# Mutating a helical minibinder against an expression activator-related protein

The starting design was a 66-residue minibinder of three helices, with no well-defined position on its target, an expression activator-related protein from Gammaproteobacteria. All structures and binding changes here were predicted by computation, not observed in experiments.

Target sequence, possibly a single domain: MFELLYTSVSPEGLTENGLLEIQLEAQKHNASIGVTGMLVYYDREIMQILEGDQETVETLYESICHDERHTLVEVFYSGEIKQRAFSDWSMEVVVLDEGKVKKYLYNDRELGIENPLHNIMKTNPNRGKKTFLSLRDTYY

Starting binder: SEEEIIEEYAKILMEESGMSEEEARELAKKIIEVMKRNGLDPEEDEEEALILLRFAAFRYRLRAAQ

In silico complex, binder last:
Amino acid sequence: MFELLYTSVSPEGLTENGLLEIQLEAQKHNASIGVTGMLVYYDREIMQILEGDQETVETLYESICHDERHTLVEVFYSGEIKQRAFSDWSMEVVVLDEGKVKKYLYNDRELGIENPLHNIMKTNPNRGKKTFLSLRDTYY
Amino acid sequence: SEEEIIEEYAKILMEESGMSEEEARELAKKIIEVMKRNGLDPEEDEEEALILLRFAAFRYRLRAAQ
């Protein structure tokens, strides 16, 4: 299992509708290729973690680099992990405002997305999740 | 000791971002607090600490360029 964290910037910013569109696209695509993760959005800054098979995650990252909705895309870290941290989410999206959580967008069940990974991992935090949530919390 | 960890983190933050010692020490204290809140141990989880420090330094540089 592989994780990849990248950061990027949306110079024009993203609206709630724009973030929802990103989430819907990511949830459908990521479910079909066995990828899970979380995206944090704060004041034009984007931080996203992807979990899955290494070749799959790296291929997905390449397509993300070509997405015109953001720029300055840079891998911050990547590496092997023993288990997924976000197995209930093809893509969890968290919106921060003034450093505080403003909104969690919809999980796979609320959007009617069938992801075969939903029941594979329990909710026990792993090293990657602890690190990512800590990174998220540094925004406060 | 926690003070030794604060000094070590602050040194890394200053070297990586150029922030002042006062800024670096305050951010180091916050990073320690955030790590503990999320079940990370500053003394045991050194690799995770480095990731957090480098990220904080990166964000500082990003905001300074604005």

Each round mutated the template, meaning the best design so far. Mutations always refer to the binder.

## Helices 2 and 3 and their connecting loop

Round 1 combined M35Y in helix 2, L40W in the loop and R54Y in helix 3, and underperformed the template in silico. Neither design had a reliable placement, so contacts could not explain the effect of these aromatic side chains.

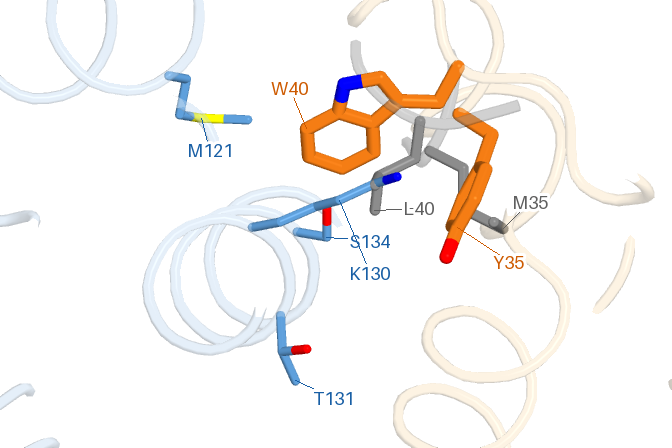
L40W and M35Y near target M121, K130, T131 and S134, with old side chains gray, new ones orange and target residues blue. Dashes in these pictures mark polar contacts in a single prediction; the discussion ignores those that don't recur across predictions.

In round 2, I31V and N38V in helix 2, with R54K, reduced predicted binding. Valine favors helices only weakly, but with the pose still uncertain, no cause could be assigned.

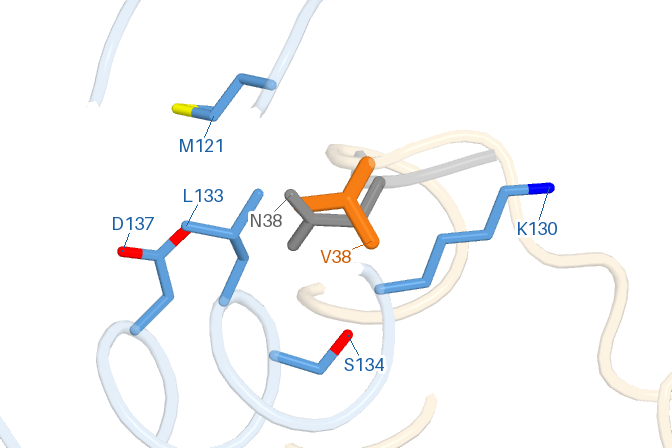
N38V near target K130, L133, S134 and D137.

Round 3 tried I51H alone, and computed binding went down. A hydrophobic side chain on helix 3 had become a polar ring, with no dependable contacts to compare.

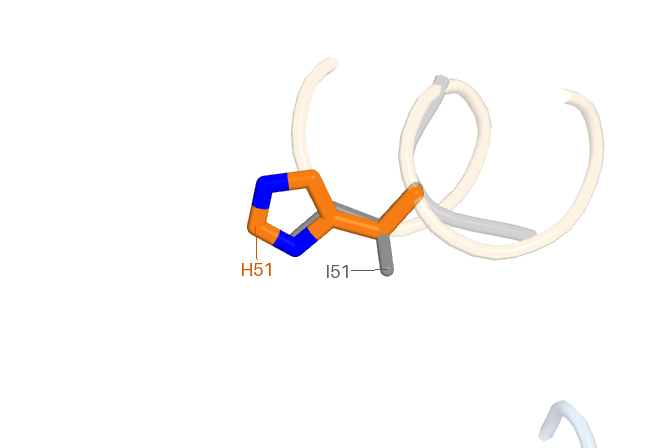
I51H, with the old binder overlaid on the new pose and no target residue close enough to draw.

Round 4 brought K30M in helix 2 and E48K and R63Q in helix 3, giving a poorer predicted binder. Two positive charges were removed and a negative one reversed, and the placement stayed unresolved.

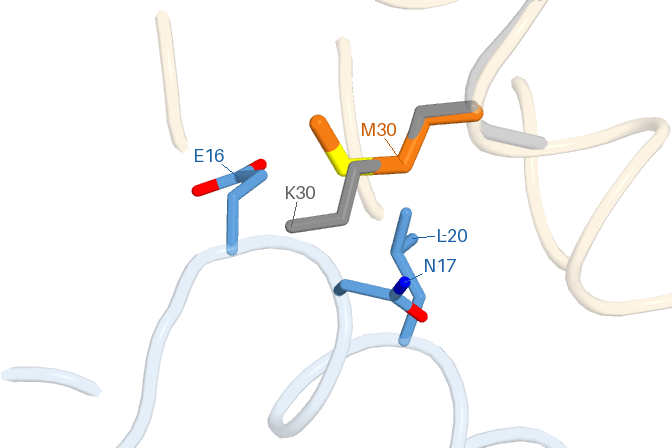
K30M near target E16, N17 and L20, with the old binder overlaid on the new pose.

With E16L in helix 1, L40I and F58K in helix 3, round 5 outperformed the starting design in silico. The binder now had a defined pose. Its K58 formed a salt bridge with target E74, hydrogen-bonded to T7 and the L72 backbone, and lay against F76. Binder I40 rested on target K130, while L16 had no consistent partner. The lysine's polar contacts may have helped, though its contribution was not isolated. All three mutations entered the template.

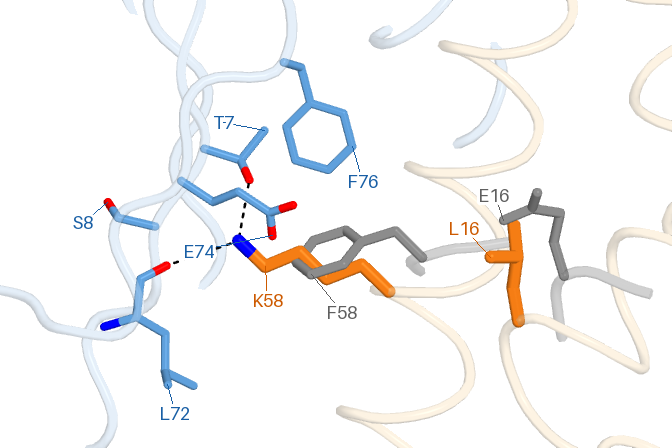
F58K and E16L, with target T7, S8, L72, E74 and F76.

## Polar contacts along helices 2 and 3

N38E, in round 6, reduced predicted binding. Binder N38 had touched target S134 and hydrogen-bonded to D137, whereas the mutant had no reliable pose. A glutamate beside that aspartate probably replaced a hydrogen bond with repulsion.

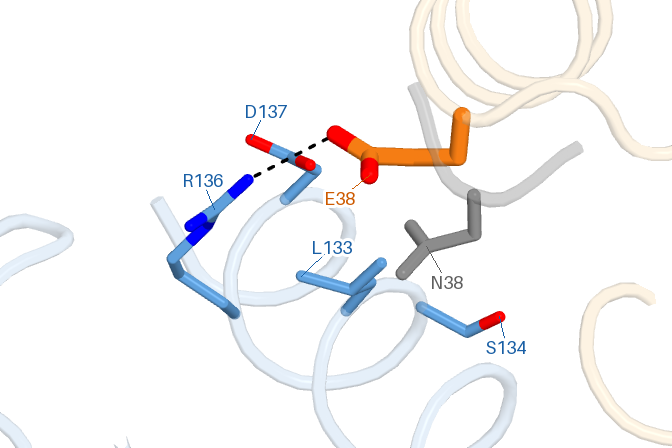
N38E near target L133, S134, R136 and D137.

Round 7 tested R54K by itself, and computed binding fell. The arginine had paired with target E74 and leaned on F76; with lysine, the placement became uncertain. Charge alone apparently did not suffice, perhaps because arginine's flat guanidinium offers more surface and more hydrogen-bond donors.

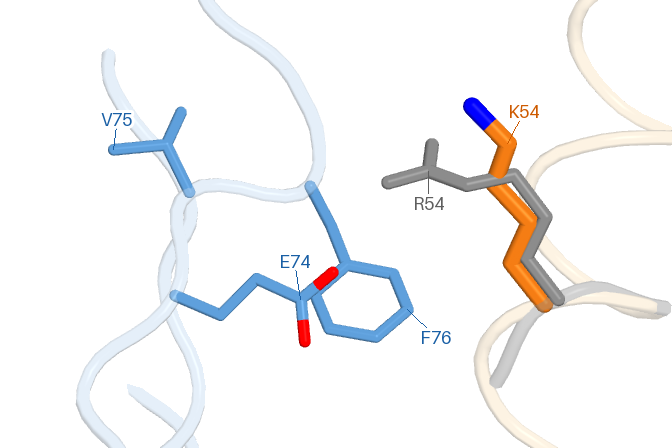
R54K near target E74, V75 and F76.

Round 8 made the same exchange further along helix 3, R59K, and predicted binding improved greatly. R59 had touched target Y139 and formed a salt bridge with E45. K59 instead hydrogen-bonded to the backbone of target T138, and the whole binder shifted. Binder L16 gained target G99 and V101, and N38 gained L133. Binder I51 left target F76, while N38 and E47 lost close packing with S134 and R127, respectively.

Giving up the E45 pairing may have let the binder settle into a better fit, since one hydrogen bond seemed too little to explain the gain. K59 was carried forward.

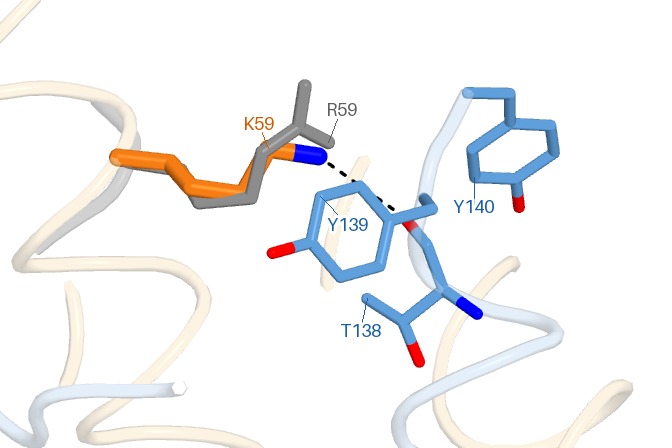
R59K near target T138, Y139 and Y140, with the old binder overlaid on the new pose.

## The middle of helix 3 and its flanks

Round 9 combined L16Q, E47Q and I51G, and computed binding dropped sharply. In the template, binder L16 met target G99 and V101, E47 touched I120 and paired with R127, and I51 nestled among L96, L117, T131 and L135. The mutant had no settled pose. Glycine would empty that largely hydrophobic site and loosen the helix, a plausible cause, though the glutamines may have contributed.

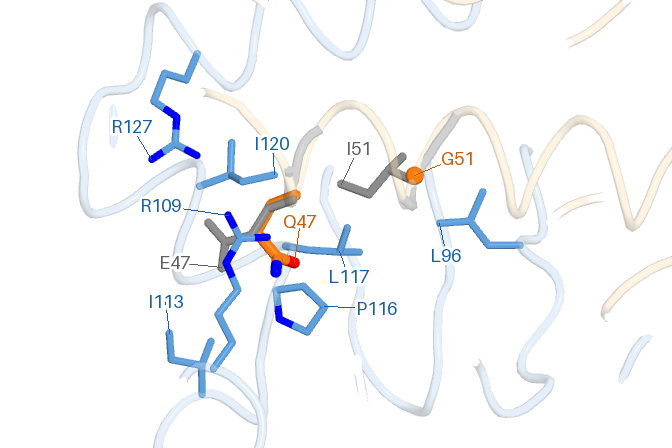
I51G and E47Q overlaid on the template's pose, near target L96, L117, I120 and R127.

L50K made a far poorer predicted binder in round 10. The leucine had only grazed target V101, yet replacing it left the placement uncertain. So light a contact explained little; the leucine may also have supported the binder's own fold.

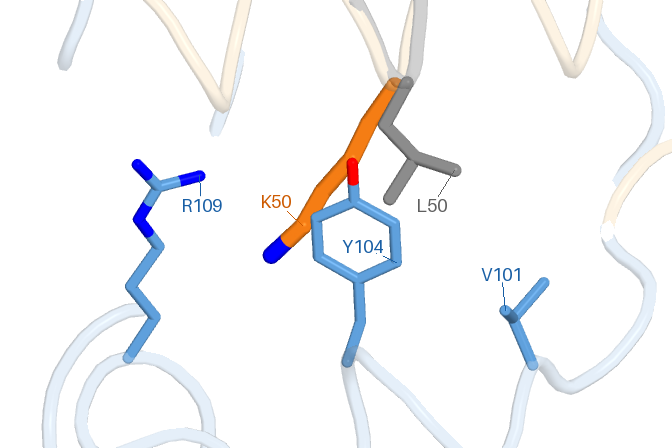
L50K overlaid on the template's pose, near target V101, Y104 and R109.

Round 11 tried L50P, which also underperformed heavily in silico. Again the slight contact with target V101 gave way to an undefined pose. Proline disrupts helices, but lysine does not, so losing the leucine itself probably mattered in both rounds.

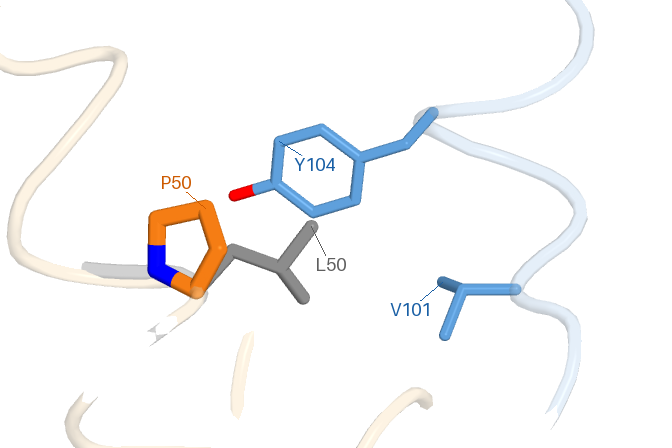
L50P overlaid on the template's pose, near target V101 and Y104.

In round 12, N38L, K58R and R61K greatly reduced predicted binding. Binder N38 had hydrogen-bonded to target S134 and D137, and R61 had brushed D97. K58, since the shift, had paired with target E16 and lain along V95 and D97. No reliable pose remained. Leucine cannot make the asparagine's hydrogen bonds, although the two charge-preserving swaps could not be cleared of blame.

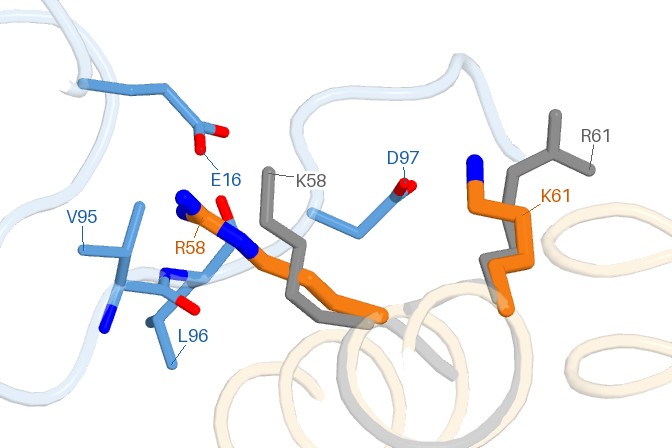
K58R and R61K overlaid on the template's pose, near target E16, V95, L96 and D97.

## Contacts from all three helices

Round 13 introduced E15V, N38Y and I40N, and computed binding went down. Binder V15 reached target Y104, where E15 had skimmed V101 and K102. Y38 spread over target K130, L133, S134 and D137 and hydrogen-bonded to R136, D137 and, through its backbone, K130, but lost the bond to S134. N40 only grazed target K130 and S134, loosening the isoleucine's hold on K130.

Elsewhere, binder K58 gained a hydrogen bond to the target V95 backbone, while L16 lost G99 and R54 lost D97. The tyrosine's wider reach apparently did not offset the losses.

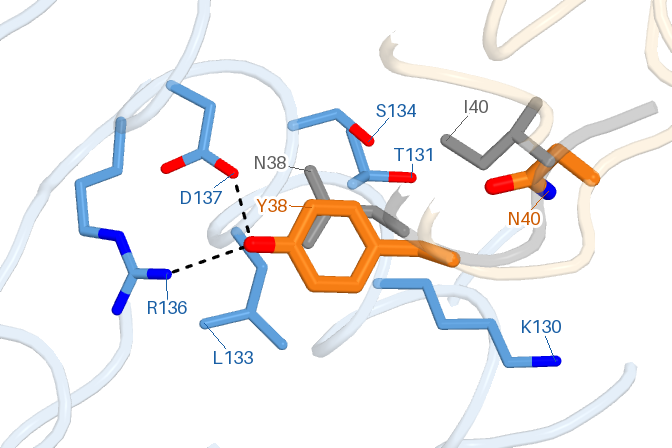
N38Y and I40N near target K130, L133, S134, R136 and D137.

L16V, V34L and E48W gave a much poorer predicted binder in round 14. Binder L16 had met target G99 and V101, V34 had fitted against S134 and D137, and E48 had touched I120 and paired with R127. The mutant could not be placed reliably. Shorter reach at 16, crowding at 34 and the missing salt bridge at 48 were all possible causes.

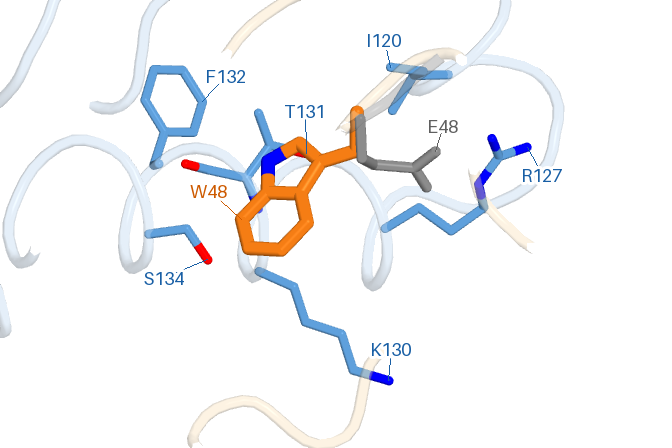
E48W overlaid on the template's pose, near target I120, R127, K130 and T131.

Round 15 combined I12T, N38V and K58F, and predicted binding fell steeply. Binder I12 had rested against target V101 and Y104, and the mutant's position was again uncertain. Threonine offered less hydrophobic surface, valine could not hydrogen-bond to target S134 or D137, and phenylalanine could not pair with target E16. Any of these might have mattered.

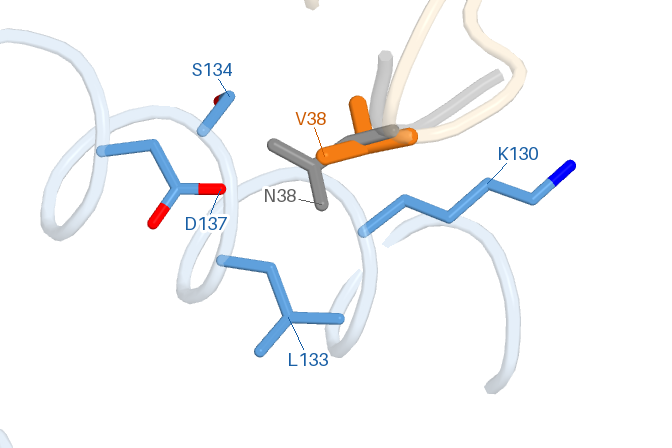
N38V near target K130, L133, S134 and D137.

With L27K and R37T in helix 2 and E47V in helix 3, round 16 outperformed the template in silico. Position 27 had no lasting target contact before or after, and T37 gave up the arginine's salt bridge with target D137. V47 surrendered the pairing with target R127 but kept I120 and added L111 and P116.

Binder V34 gained target T138, and K58 bonded to the V95 backbone, while R54 lost some contact with D97 and F55 lost T138. Valine plausibly suited its nonpolar neighbors better than glutamate had, but it was not tested alone. All three mutations were kept.

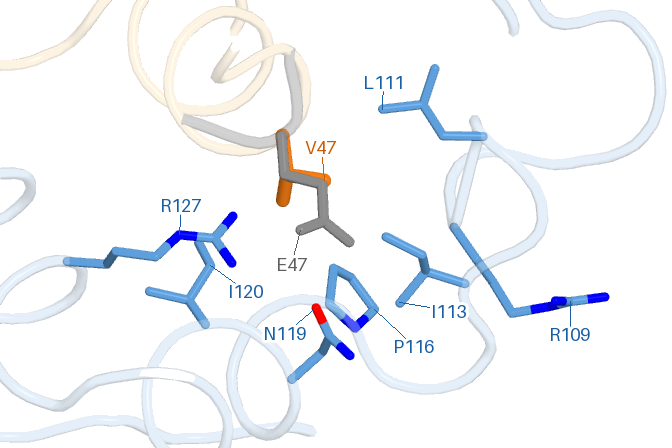
E47V near target L111, P116, I120 and R127.

Round 17 tried E8R, L52G and F55L, and computed binding went far down. Binder E8 had formed a salt bridge with target K103, L52 had covered S134 and L135, and F55 had sat among V94, L135 and Y139. The mutant lacked a dependable pose. Likely contributors were arginine facing a lysine and the loss of hydrophobic bulk around target L135.

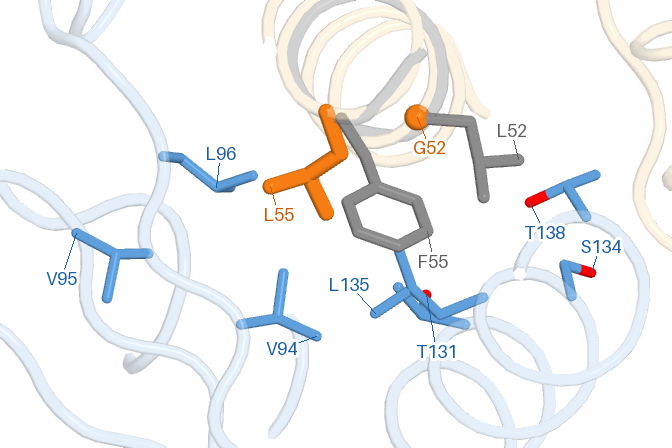
F55L and L52G overlaid on the template's pose, near target V94, S134, L135 and T138.

## What the target favors

The best design came from round 16 and carried E16L, L27K, R37T, L40I, E47V, F58K and R59K. It was a far better predicted binder than the start, with a well-defined modelled interface.

Final binder: SEEEIIEEYAKILMELSGMSEEEAREKAKKIIEVMKTNGIDPEEDEVEALILLRFAAKKYRLRAAQ

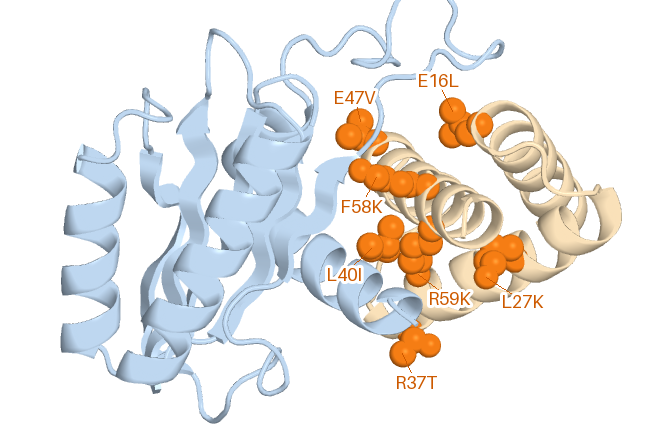
The final complex, with the target pale blue, the binder pale orange and side chains differing from the start as orange spheres.

The predictions favored a hydrophobic center on helix 3. Binder I51, L52 and F55 surrounded target L135, with I51 also reaching L96 and L117. V47 covered target L111, P116 and I120, and L50 now lay against Y104 and E110. On the flanks, binder I12 and L16 met target V101, V34 met S134, D137 and T138, and I40 met K130.

Around that center, the modelled interface favored matched polar partners. Acidic binder E8 and E48 paired with target K103 and R127. Basic R54 paired with target E110, K58 with E16 and D97, and R61 with D97. Binder N38 hydrogen-bonded to target S134 and D137, and K59 to the backbone of T138 and Y139.

Single mutations argued for lysine over arginine at 59, and against lysine or proline at 50. In earlier templates, they also argued against glutamate at 38, histidine at 51 and lysine at 54. Combined mutations suggested, less firmly, avoiding glycine in the hydrophobic center, nonpolar residues at 38 and charge reversals at 8 or 48.